# Nanobody mutants against CheW

The target is the chemotaxis protein CheW from a gammaproteobacterium: MSEIEIEQLDIDDLTLTGEQYLLFNVAADTYAIPVTQIREIIEYTEPTQVPMTPDFVSGIINLRGGAVPVINLACKFEQDQQEITKRTCIIIAEVDGSENKRILGCLVDKVQQVRDIPEEAIEPAPKLGSTIDTRFIKNMAKINERFIIILDINNVLSLEELEIVEMMQENSLDV

The starting binder is a 113-residue nanobody (VHH): QVQLQESGGGLVQPGGSLRLSCAASGTTSPPPFLGWYRQAPGKERELVASILSSGITGYAESVEGRFTISRDNVKNTLYLQMNSLKPEDTAMYYCRDLRRKSWGQGTQVTVSS

Backbone model:
């Protein structure tokens, strides 16, 4: 591989600014996750409840024969849980596990769209006015005078909570 | 390994219409996130429209109401219907698998009187 080919590829990558984010709602706020961390989005399907799990764990769904734990983001963010509607979705996301990437379902009130968020629109979380635990926030974005919370999906679950989710996946073959 | 091929570009007068197609190969399942980008001379590529495998769509403000994105998950084909074309829509148009960051080679759209 020549230095010229590497340089040309790097130049092309650098001139393609902005990452693509999926925008979605939880309670009153708009959130974003990079699309590279999302496997798919499905319509709400009632998860099978699993005993002895934290309240923010809605349960497990069967996705094409695989067990996928579902996290209620409103509950995790200590927000009022909204009623389930026809707009309610489960975002199937990849998260860093203890050794491997894992698949996690995230219950959200509504999915909006995919957008580019340019680097100049991205700001650090402000010191004031955070509606959720700042550990969950990677950045803020301002688009058309509206603020969007860019989640750090890998920090939403603590290490202990992630272990619980991993055990649910490992132990659930078909329920 | 996803291969993307655009077609349907051309020269059109202001107010005209074109339909772009993008054939995807080298994948066993429909990509969850597809989009159309465009790049005008001297400008960066910008996302024009996006579509999820579920059918949810999004549009740049400059094209909303004029462009319609659609997909056929059986044929693995992405479409962009462009109506009411303006000279500022002149650009090379690319389809993209947004999750894998794969690009097509592009198809030129020129809107000129």
């Amino acid at each position: 591989m020549s230095e010229i080919e590497i340089e040309q590829l790097d130049i092309d990558d650098l001139t393609l600014t902005g990452e693509q984010y999926l925008l979605f709602n939880v309670a009153a706020d708009t959130y974003a996750i990079p699309v590279t961390q999302i496997r798919e989005i499905i319509e709400y399907t009632e998860p099978t409840q699993v005993p002895m799990t934290p309240d923010f764990v809605s349960g497990i769904i069967n996705l094409r024969g695989g067990a996928v734990p579902v996290i209620n983001l409103a509950c995790k963010f200590e927000q009022d849980q909204q009623e389930i509607t026809k707009r309610t979705c489960i975002i199937i996301a990849e998260v860093d596990g203890s050794e491997n990437k894992r698949i996690l379902g995230c219950l959200v009130d509504k999915v909006q769209q995919v957008r580019d968020i340019p680097e100049e629109a991205i700001e650090p979380a402000p010191k004031l006015g955070s509606t959720i635990d700042t550990r969950f926030i990677k950045n803020m974005a301002k688009i058309n005078e509206r603020f969007i919370i860019i989640l750090d999906i890998n920090n939403v679950l603590s290490l202990e909570e992630l272990e619980i989710v991993e055990m649910m996946q490992e132990n659930s073959l078909d329920v | 390994q996803v291969q993307l091929q655009e077609s349907g570009g051309g020269l059109v007068q202001p107010g005209g219409s074109l339909r772009l197609s993008c054939a995807a190969s080298g994948t066993t399942s429909p990509p969850p996130f597809l989009g159309w980008y465009r790049q005008a001379p001297g400008k960066e590529r910008e996302l024009v429209a996006s579509i999820l495998s579920s059918g949810i769509t999004g549009y740049a403000e400059s094209v909303e109401g004029r462009f319609t994105i659609s997909r056929d998950n059986v044929k693995n084909t992405l479409y962009l219907q462009m109506n009411s074309l303006k000279p500022e829509d002149t650009a090379m148009y690319y389809c993209r698998d947004l999750r894998r960051k794969s690009w097509g080679q592009g198809t030129q759209v020129t809107v000129s009187s």

The site combines a hydrophobic patch on CheW (V35, I38, I41, V111, V114) with polar and charged neighbors such as Q20, R39, R115 and D116. The starting nanobody meets it with all three CDR loops and part of its framework. Numbering is sequential along each chain and follows no antibody scheme.

All structures and outcomes here are computed, and none has been tested by experiment. Each mutant is built on the incumbent, the best design so far, and compared with it.

## 1. L52→I

Engineered into the starting design, L52→I greatly tightens predicted binding. In CDR2, L52 rests against target I41; isoleucine keeps that contact and adds target V114. Its branch sits closer to the backbone, which probably fits the space between these hydrophobic residues better. This mutant becomes the incumbent.

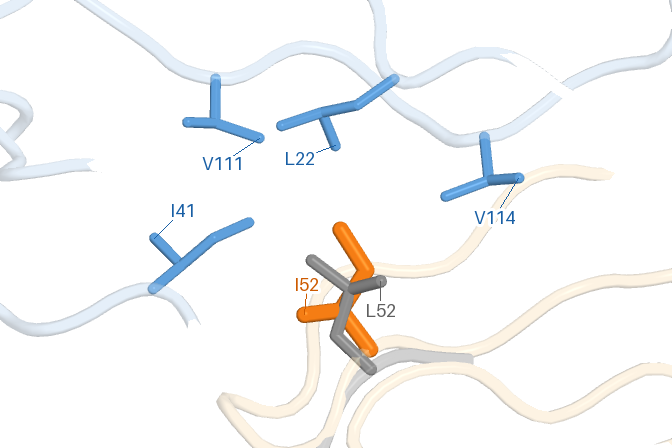
L52→I beside target L22, I41, V111 and V114, with the old side chain gray, the new one orange and target residues blue. Only one of the repeated predictions is pictured each time, with dashes for its possible hydrogen bonds; the text follows the consensus of the predictions, so the two can differ.

## 2. F33→L

With F33→L in place, predicted binding falls sharply. The CDR1 phenylalanine spans target V35, I38, I41 and V114, whereas the mutant has no reliable docked position. Leucine is also hydrophobic, so the likely loss is the ring's size and flat shape. F33 stays.

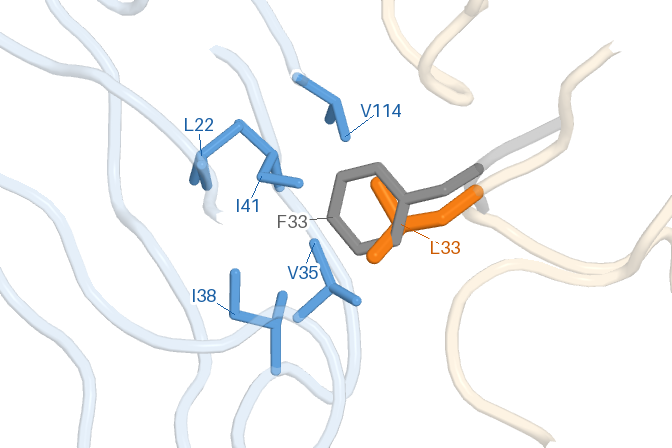
F33→L with target L22, V35, I38, I41 and V114.

## 3. S50→Y

Carrying S50→Y, the binder is expected to bind CheW far less readily. S50 in CDR2 hydrogen-bonds to the backbone of target V114, and with tyrosine the complex cannot be placed with confidence. A large ring probably has no room so close to the target strand. S50 is retained.

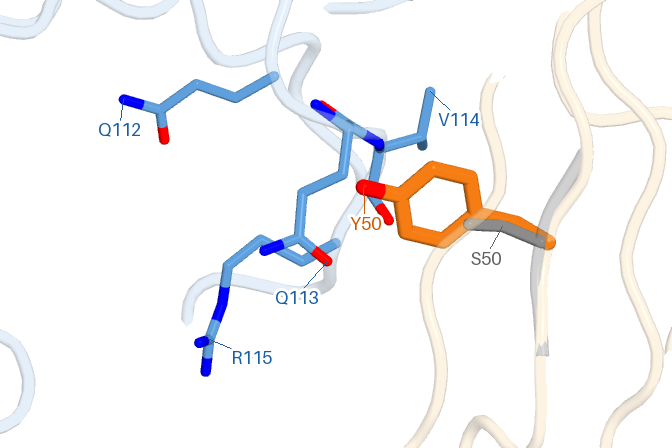
S50→Y, laid onto the earlier design's pose, with target Q112, Q113, V114 and R115.

## 4. P32→L and R100→T

Introduced together, P32→L and R100→T tighten predicted binding. In CDR1, P32 lies against target R39, while leucine reaches target I38 and E40 instead. CDR3 position 100 makes no lasting contact either way, and framework E61 gains a hydrogen bond to target N144. Extra nonpolar contact at I38 is a plausible benefit, but neither change is tested alone. Both carry forward.

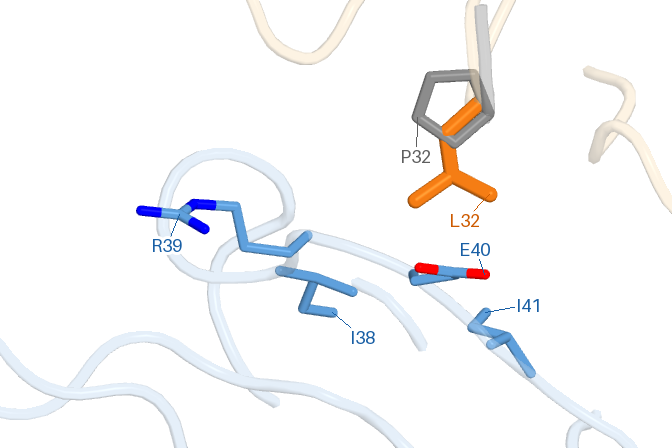
P32→L with target I38, R39, E40 and I41.

## 5. S50→G

With S50→G in place, modelled binding drops steeply. Serine both touches target V114 and bonds to its backbone; glycine leaves no dependable pose. Since removing the side chain is as damaging as enlarging it, this position seems to need a small group that can hydrogen-bond. The incumbent stands.

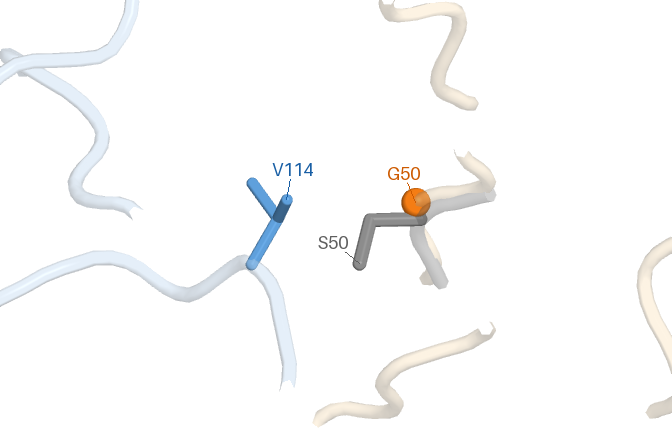
S50→G with target V114.

## 6. Y59→V and R96→K

Given Y59→V and R96→K, the binder is predicted to bind about as before. CDR2 position 59 only grazes target Q113 with either residue. In CDR3, lysine keeps arginine's hydrogen bond to target Q20, suggesting that either long donor serves. In the framework, R45 gains contact with target L14 while W103 loses target L16. Neither change is kept.

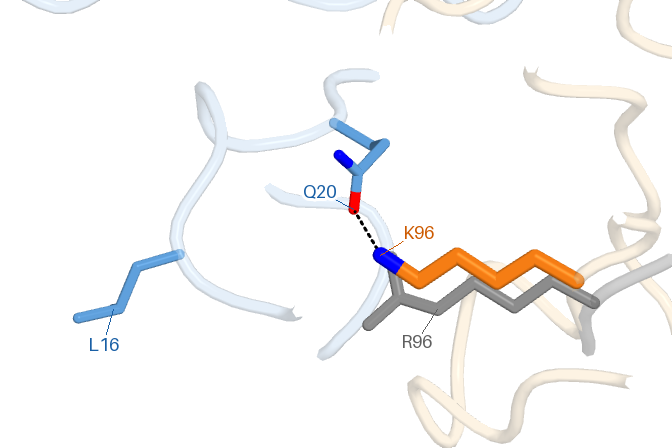
R96→K with target L16 and Q20.

## 7. L98→F and R99→W

Built into the incumbent, L98→F and R99→W greatly loosen predicted binding. In CDR3, L98 touches target V114, and R99 sits near the similarly positive target R39. Tryptophan removes that charge pairing, yet the mutant finds no convincing pose. The rings may crowd the interface, though their effects cannot be separated. Both are dropped.

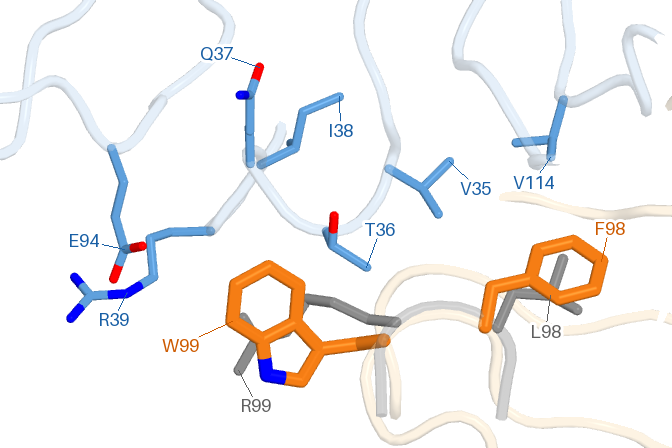
L98→F and R99→W with target V35, T36, I38, R39, E94 and V114.

## 8. F33→H

With F33→H in place, computed binding falls a long way. The incumbent's F33 contacts target L22 as well as V35, I38, I41 and V114; the histidine mutant has no trustworthy placement. Histidine keeps a ring, but a smaller, polar one. Together with the leucine result, this suggests the patch needs both bulk and hydrophobicity. F33 remains.

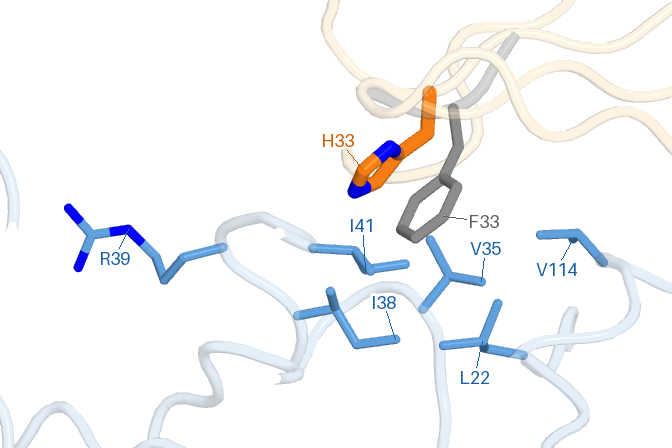
F33→H with target L22, V35, I38, R39, I41 and V114.

## 9. S50→H and I52→G

Bearing S50→H and I52→G, the binder is expected to engage CheW much less readily, and its position becomes uncertain. Histidine puts bulk where serine meets the target V114 backbone, and glycine removes the side chain covering target I41 and V114. Either could account for the loss. Neither carries forward.

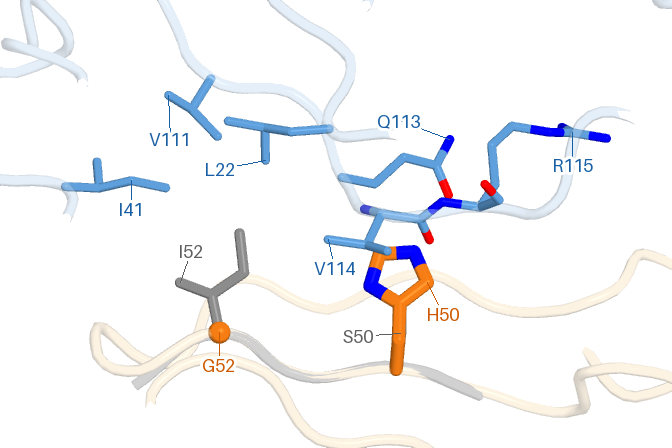
S50→H and I52→G, laid onto the earlier design's pose, with target L22, I41, V111, Q113, V114 and R115.

## 10. G58→E and L98→M

Added to the incumbent, G58→E and L98→M weaken predicted binding severely. G58 in CDR2 only brushes target Q113, and L98 lies against target V114; the mutant does not dock reliably. The new charge or methionine's greater flexibility might be responsible, but the contacts do not say which. Both are discarded.

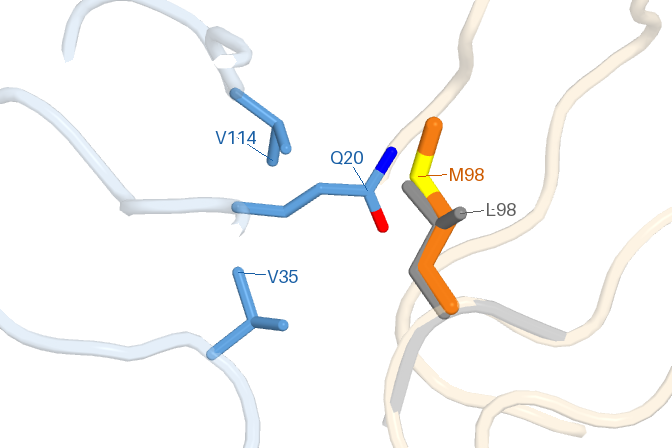
L98→M with target Q20, V35 and V114.

## 11. S53→T and S54→N

With S53→T and S54→N in place, predicted binding rises. Neither CDR2 serine holds a steady contact with CheW. T53 makes none either, and N54 just skims target I41. The contacts do not explain the gain, although an effect on loop shape is possible. This mutant becomes the incumbent.

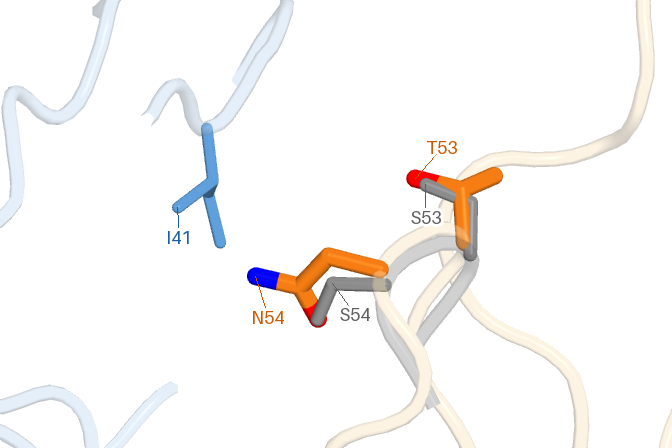
S53→T and S54→N with target I41.

## 12. F33→L and L98→P

Carrying F33→L and L98→P, the binder is predicted to bind far less readily. F33 covers the hydrophobic patch and L98 adjoins it at target V114; without them, no credible pose emerges. Proline may distort CDR3, but F33→L alone was already very costly in an earlier incumbent, so proline's share is unknown. The incumbent is unchanged.

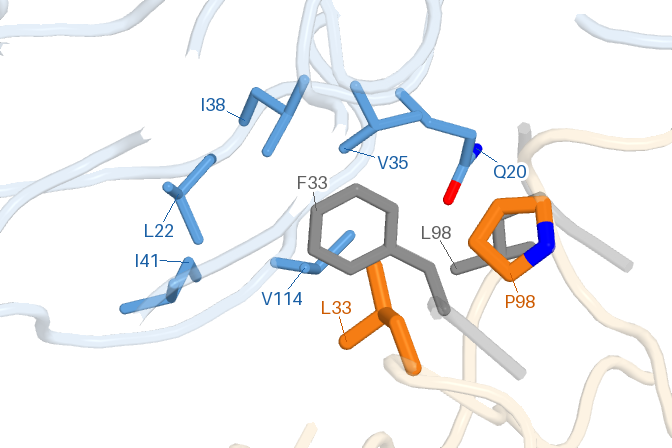
F33→L and L98→P with target Q20, L22, V35, I38, I41 and V114.

## 13. L32→W

Engineered into the incumbent, L32→W markedly loosens modelled binding. Tryptophan keeps leucine's contacts with target I38 and E40, adds V35, R39, I41 and V114, and hydrogen-bonds to the I38 backbone. However, binder F33 loses target L22, binder L47 loses target D116, and binder S50 loses its bond to the target V114 backbone. The large ring appears to intrude on the patch F33 occupies and unseat its neighbors. L32 stays.

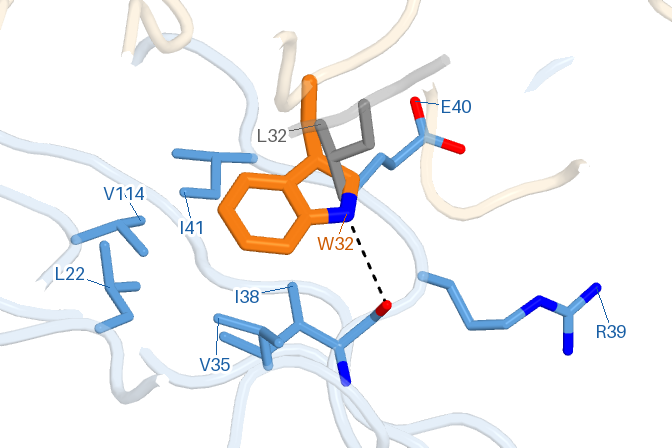
L32→W with target L22, V35, I38, R39, E40, I41 and V114.

## 14. I56→F and K101→Y

With I56→F and K101→Y in place, predicted binding declines sharply. CDR2 position 56 touches target V111 with either side chain. In CDR3, K101 lightly contacts target E19 and T36, whereas tyrosine grazes target D13. Binder F33 again loses target L22, hinting at a shifted core, though neither change can be singled out. Both are dropped.

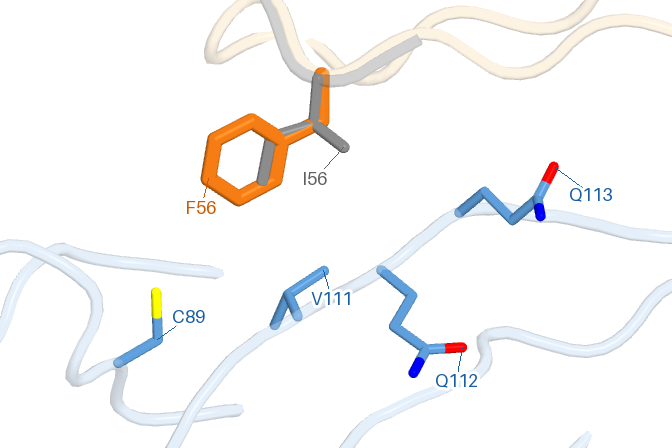
I56→F with target C89, V111, Q112 and Q113.

## 15. G58→Y and K101→R

Given G58→Y and K101→R, the binder is expected to bind much as before. Where glycine merely brushed target Q113, tyrosine lies against Q113 and R115. Arginine firms up lysine's faint contacts, forming a salt bridge with target E19 and touching T36, which binder R99 also reaches. Meanwhile, binder Y37 loses its hydrogen bond to target D116, L98 leaves target V114, and R99 loses a bond to the target I38 backbone. Gains and losses seem to cancel, and the incumbent stays.

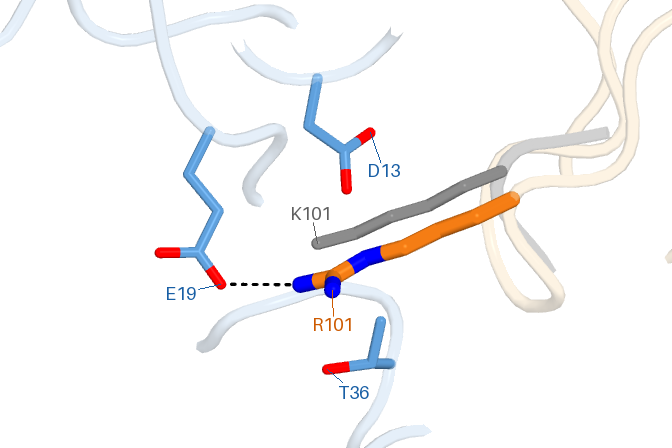
K101→R with target D13, E19 and T36.

## The final design

The best design is mutant 11, carrying P32→L, L52→I, S53→T, S54→N and R100→T. Its interface is modelled with confidence, and it is predicted to bind far better than the start.

Its sequence is: QVQLQESGGGLVQPGGSLRLSCAASGTTSPPLFLGWYRQAPGKERELVASIITNGITGYAESVEGRFTISRDNVKNTLYLQMNSLKPEDTAMYYCRDLRTKSWGQGTQVTVSS

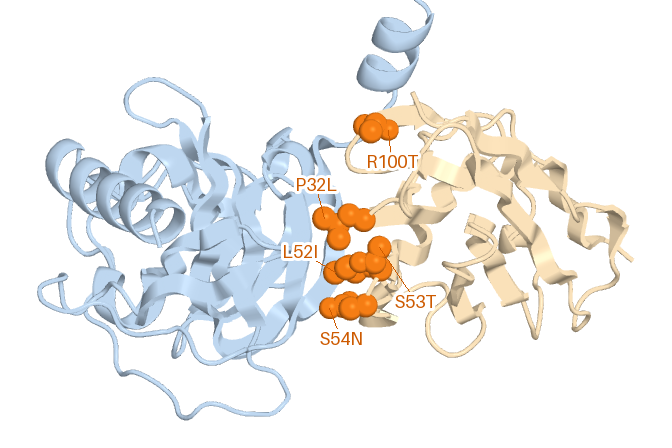
The final complex, with CheW pale blue, the nanobody pale orange and side chains that differ from the start as orange spheres.

## What CheW wants from a binder

The predictions favor a closely fitted hydrophobic core. Binder position 33 wants a large nonpolar ring, phenylalanine here, across target L22, V35, I38, I41 and V114. Position 52 prefers isoleucine to leucine, and position 50 suits a small serine bonded to the target V114 backbone. Medium aliphatic side chains at binder 32, 56 and 98 complete the core, though changes at 56 and 98 are only tested in pairs.

Around it, the favored design keeps polar links from binder Y37 to target Q20 and D116, from binder R96 to target Q20 (lysine also serves), and from binder E61 to target N144. Binder R45 and R99 form salt bridges with target D12 and E94, respectively.

The predictions argue against leucine or histidine at 33, removing or enlarging the side chain at 50, and tryptophan at 32. They also discourage adding contacts at the expense of those that seat the core.